Mutating a minibinder against a putative transcriptional regulator

The target is a putative transcriptional regulator from Planctomycetia, or possibly one domain of it.

Target sequence: MADLVPTSRELEALKVLWKRKRATVREIYQELKPRESELAYTTALSLLQTMEQKGLVGHESAGKAYTYYAKVRRDSVFRKLAGGFLDRVFDGAVGEYVARALQSRQSSVAELEELEKMIAEAKKAAQARDEKGAST

Starting binder sequence: SFFSEEMIESMSEGELIIYRLLDEDELEELDELIEKALSGKSTPEERREAIEAIVELMDSVEEKFKEEFSEDELDNQ

All structures and binding changes here are computer predictions, not measurements.

1. Should we expect I18W+F69W+E71D to bind worse than the starting binder, our current lead? Prediction: yes, far worse. In the lead, binder I18 nestles against target F78, L81, A82 and F85, while binder F69 lies on target L11, K15 and W18. The mutant has no reliable placement. Tryptophan may be too bulky for either spot, though the accompanying E71D could also contribute.

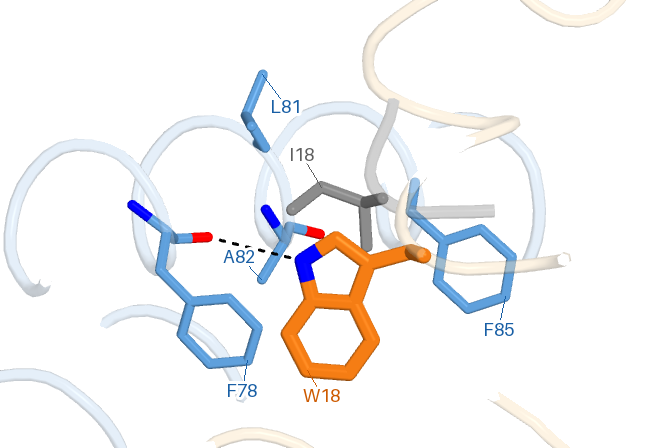
I18W beside target F78, L81, A82 and F85, with the old side chain gray, the new one orange and target residues blue. Dashes in these pictures mark polar contacts in a single prediction; the text follows the consensus of the predictions, so the two can differ.

2. Which way does affinity move with S10D+R20Q+F69Y? Prediction: it stays about level, so the lead stands. Binder D10 adds a salt bridge to target R88, Y69 keeps the phenylalanine's contacts, and Q20 gives up only a marginal one. Elsewhere, binder F2 leaves target V89.

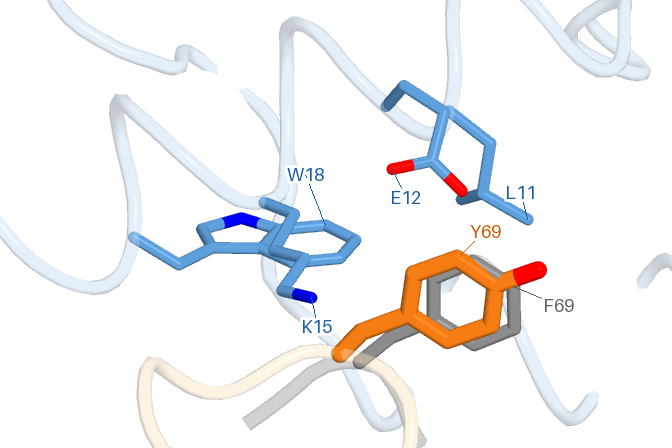
F69Y beside target L11, E12, K15 and W18.

3. What does I18D+I34L+V61L do to affinity? Prediction: it lowers it sharply, leaving no trustworthy pose. I34L and V61L conservatively replace residues lying on target V89/F90 and F78, respectively. I18D is the likelier problem, since it puts a charge into the greasy patch around target F78 and F85.

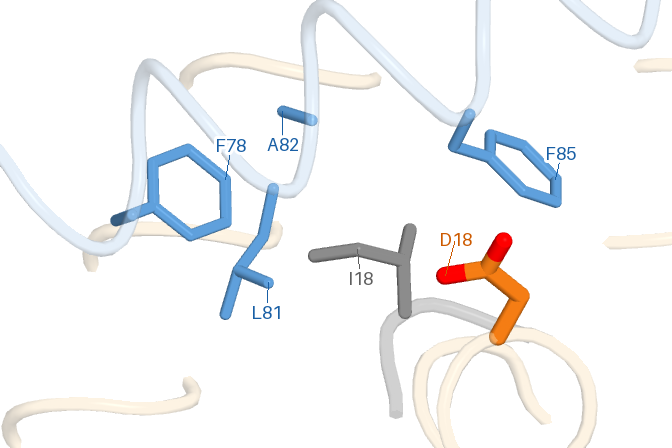
I18D laid onto the lead's pose, near target F78, L81, A82 and F85.

4. True or false: does M7R+D59G+F65V bind less tightly than the current lead? Prediction: true, by a wide margin, and its placement is uncertain. Binder F65 covers target L11, R74, F78 and L81, a span valine probably cannot fill. M7R also brings a positive charge near target R88, and D59G removes a salt bridge to target R105.

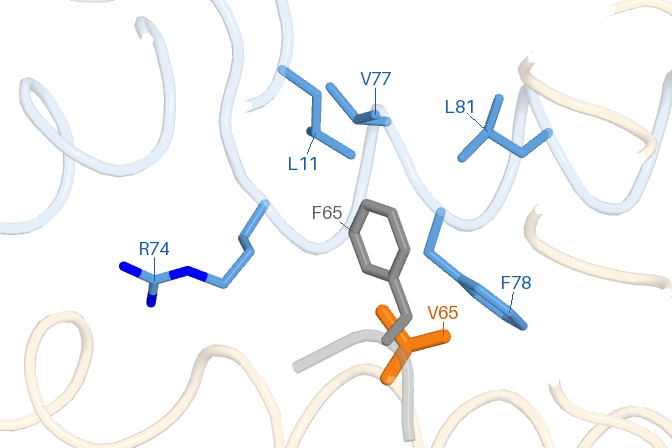
F65V beside target L11, R74, V77, F78 and L81.

5. Is binding increased, decreased or unchanged by E15N+L30Q+E52D? Prediction: greatly decreased, with no convincing pose. In the lead, binder E15 pairs with target R88, L30 rests on target F85, and E52 only grazes the target. Polar glutamine may be a poor partner for that aromatic ring, but the mutations cannot be separated here.

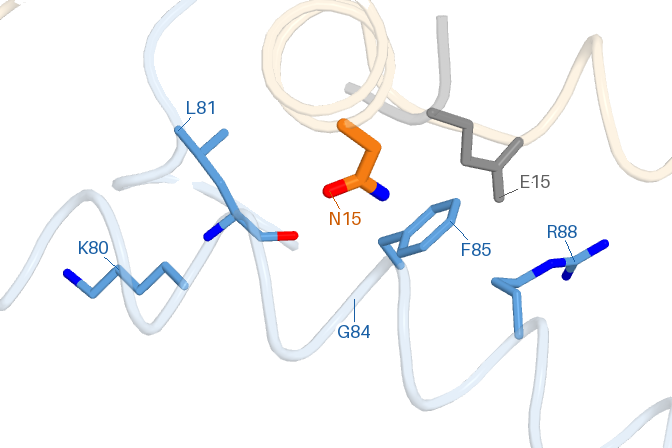
E15N beside target K80, L81, G84, F85 and R88.

6. What does I54K+E62G+F65Y do to the interaction? Prediction: it loosens it severely, and the model cannot settle on a pose. I54K puts a charge where isoleucine meets target F90, and F65Y adds a hydroxyl near target F78 and L81. Either could be costly to bury. E62G also removes salt bridges to target R79 and R105.

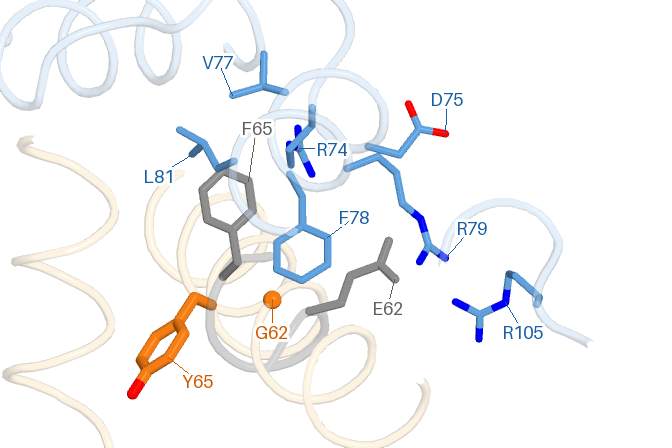
F65Y and E62G laid onto the lead's pose, near target R74, F78, R79, L81 and R105.

7. Should we expect E13I+E62R+E68R to bind worse than the current lead? Prediction: yes, much worse, with no dependable pose. In the lead, binder E13 hydrogen-bonds to target S8, E62 pairs with target R79 and R105, and E68 bonds through the backbone with target K15. Three negative charges vanish together, so the cause is unclear.

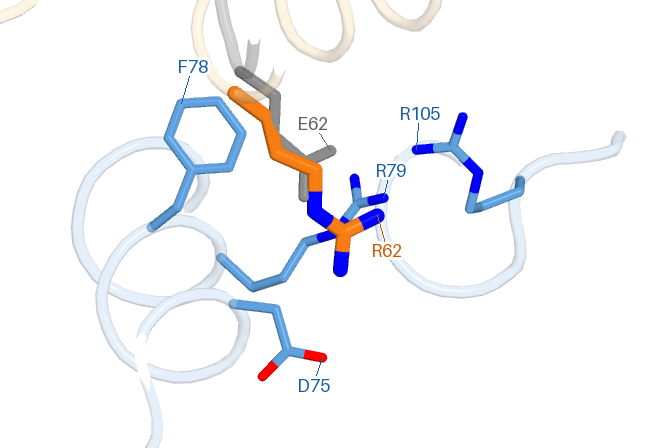
E62R laid onto the lead's pose, near target D75, F78, R79 and R105.

8. Which way does affinity move with Y19R+E71K+E73R? Prediction: downward. Binder position 71 loses its contact with target K19, and none of the new side chains finds a steady partner. The pose shifts, pulling binder F2 and F3 off target V89. Extra positive charge may be unwelcome beside this lysine-rich part of the target.

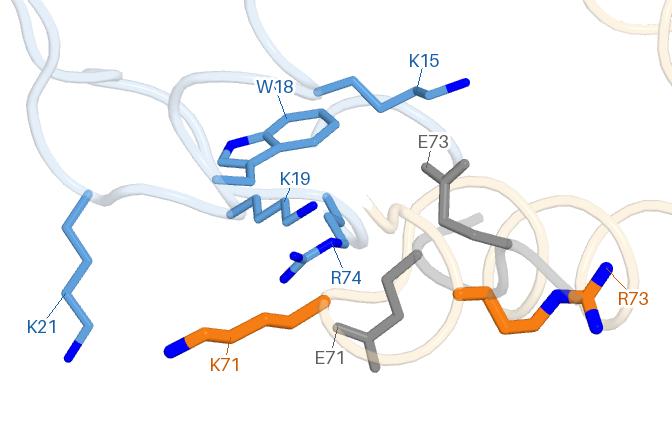
E73R and E71K near target K15, W18, K19, K21 and R74.

9. What does R20K+E35V+E62Y do to affinity? Prediction: nothing meaningful, so the lead stays. Binder Y62 gives up both of the glutamate's salt bridges but lies against target D75 and F78, while K20 and V35 make no lasting contact. Those bridges look dispensable, though a new one between binder R48 and target E116 may compensate.

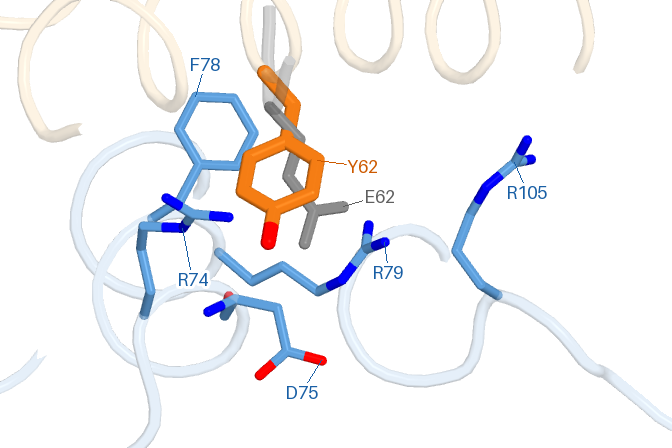
E62Y beside target R74, D75, F78, R79 and R105.

10. True or false: does E15N+D59N+E73K bind less tightly than the current lead? Prediction: false; binding is roughly equal, and the lead is kept. Binder N15 trades its salt bridge for a hydrogen bond to the backbone of target G84, and touches target F85 and R88. N59 loses the bridge to target R105, and K73 stays clear. E15N's tolerance here points toward L30Q in mutant 5.

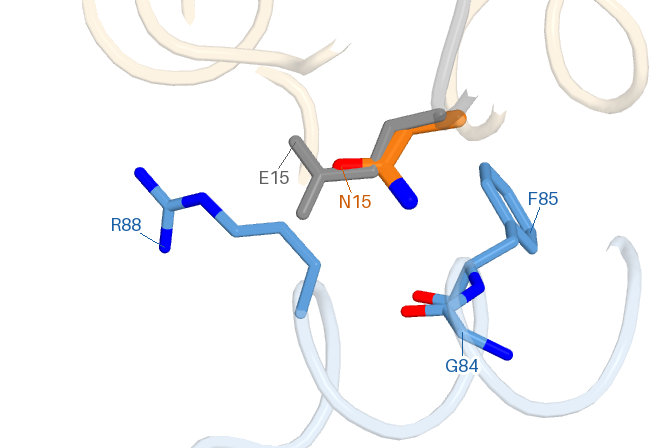
E15N beside target G84, F85 and R88.

11. Is binding increased, decreased or unchanged by E13D+G40L+E62G? Prediction: essentially unchanged, so nothing carries forward. Binder D13 still touches target S8 without the hydrogen bonds, L40 reaches target K123, and G62 scarcely brushes target F78. With E62G tolerated here, I54K and F65Y become the stronger suspects in mutant 6.

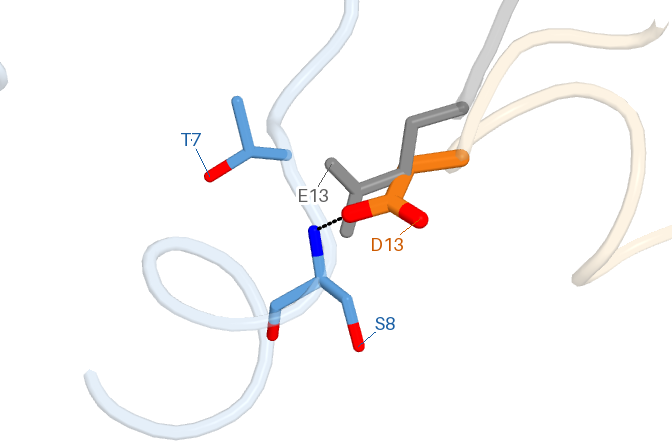
E13D beside target T7 and S8.

12. What does E5P+A37M+E62R do to the interaction? Prediction: it tightens it, and this mutant becomes the current lead. Binder M37 keeps alanine's contact with target F90 and extends to target I119. R62 stays on target F78, swaps its old salt bridges for one with target D75, and hydrogen-bonds to the backbone of target L102. P5 makes no steady contact. Fuller hydrophobic packing plausibly helps, but no mutation is isolated, and E62R also appeared in mutant 7.

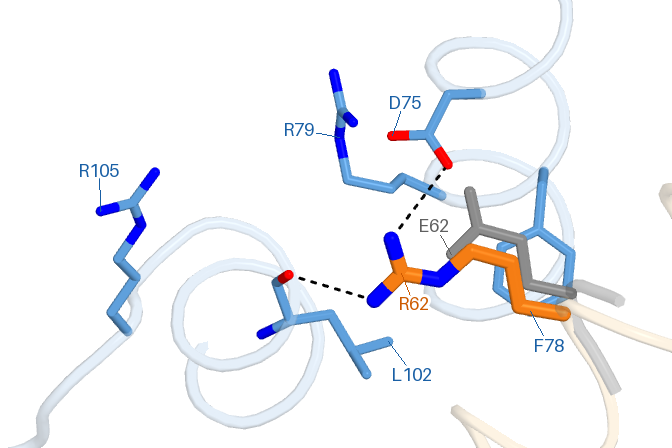
E62R beside target D75, F78, R79, L102 and R105.

13. Should we expect M7F+I17V+L38V to bind worse than the current lead? Prediction: no, better, so it takes over as lead. Binder F7 and V17 keep their predecessors' partners, target R88 and L11. The pose shifts, and position 38 moves from target F90 and K123 to A93, E96 and Y97. Binder F2 gains target G92 and A93, while binder I34 loses target F90. The benefit may come from this overall repacking.

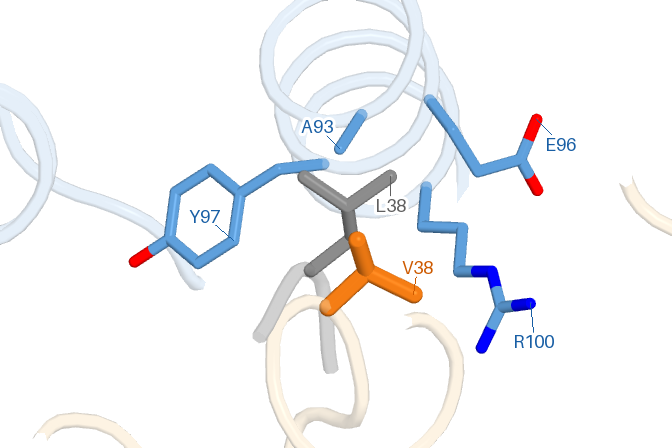
L38V beside target A93, E96, Y97 and R100, with the old binder laid onto the new pose.

14. Which way does affinity move with F3Y+E56Q+F65Y? Prediction: steeply downward, with no credible pose. In the lead, binder F3 sits on target F85 and V89, F65 sits on target R74, F78 and L81, and E56 is peripheral. Both tyrosines add hydroxyls to largely nonpolar contacts, a plausible cost that echoes mutant 6.

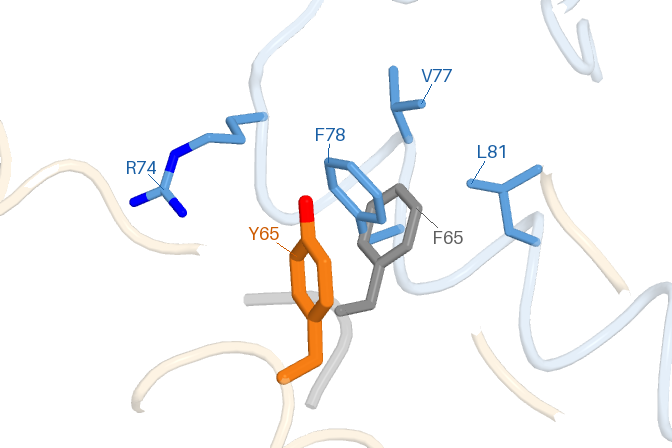
F65Y beside target R74, V77, F78 and L81.

15. What does E68K+F69Y+S70K do to affinity? Prediction: it lowers it. Binder K68 keeps the backbone hydrogen bond with target K15 but loses the salt bridge, Y69 loses target R74, and K70 only skims the surface. Since F69Y was tolerated in mutant 2, the added lysines near target K15 and R74 seem likelier causes.

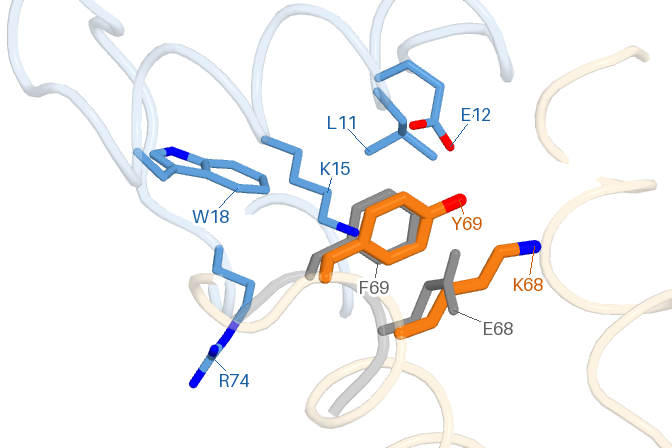
F69Y and E68K beside target L11, E12, K15, W18 and R74.

16. True or false: does E13R+E71S+E73N bind less tightly than the current lead? Prediction: true, far less tightly. Binder R13 loses the hydrogen bond to the backbone of target S8. S71 touches target K19 but gives up target W18 and R74, and N73 remains out of contact. Losing these anchors, along with three negative charges, may explain the drop.

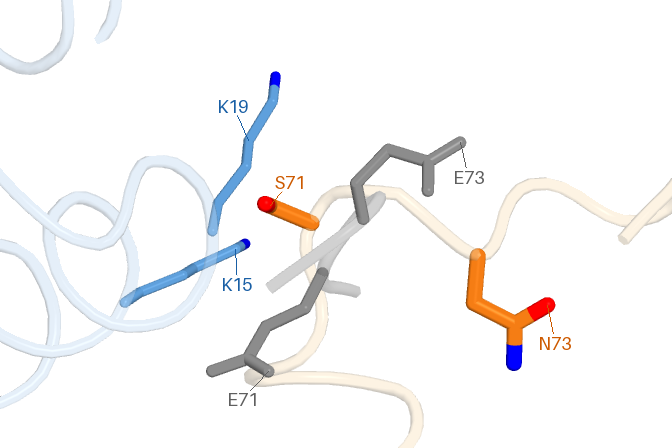
E71S and E73N near target K15 and K19, with the old binder laid onto the new pose.

The best design overall is mutant 13, carrying E5P+M7F+I17V+A37M+L38V+E62R. It is predicted to bind far better than the starting binder, with a confidently modelled interface.

Final binder sequence: SFFSPEFIESMSEGELVIYRLLDEDELEELDELIEKMVSGKSTPEERREAIEAIVELMDSVREKFKEEFSEDELDNQ

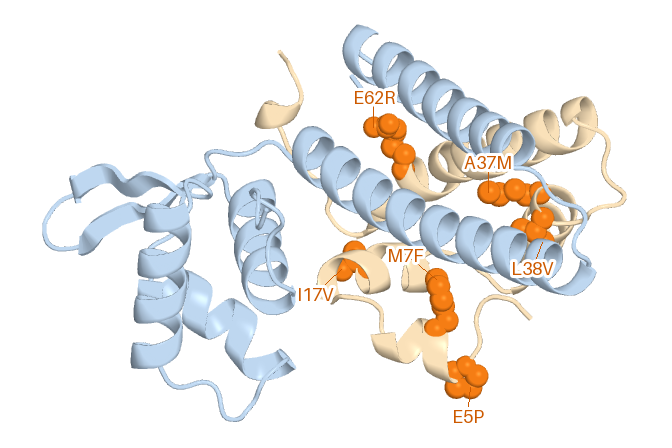
The final complex, with the target pale blue, the binder pale orange and the changed side chains as orange spheres.

What does this target want? Although mutations always came in groups, the predictions favor close nonpolar packing along target F78, L81, F85, V89 and F90. On the binder, that means phenylalanine at 3 and 65 and aliphatic side chains at 18, 30 and 54. Binder M37 and V38 extend the surface toward target I119 and Y97, while position 69 suits phenylalanine, or possibly tyrosine, against target L11 and W18.

Around the rim, the predictions favor acidic binder residues at 13, near target S8, and at 68 and 71, near target K15 and R74. Binder position 62 is flexible, with arginine pairing with target D75 in the best design, and the starting salt bridges at 15 and 59 appear optional. They argue against charge or extra polarity in the hydrophobic core, tryptophan at 18, valine or tyrosine at 65, and added positive charge across binder positions 68 to 71.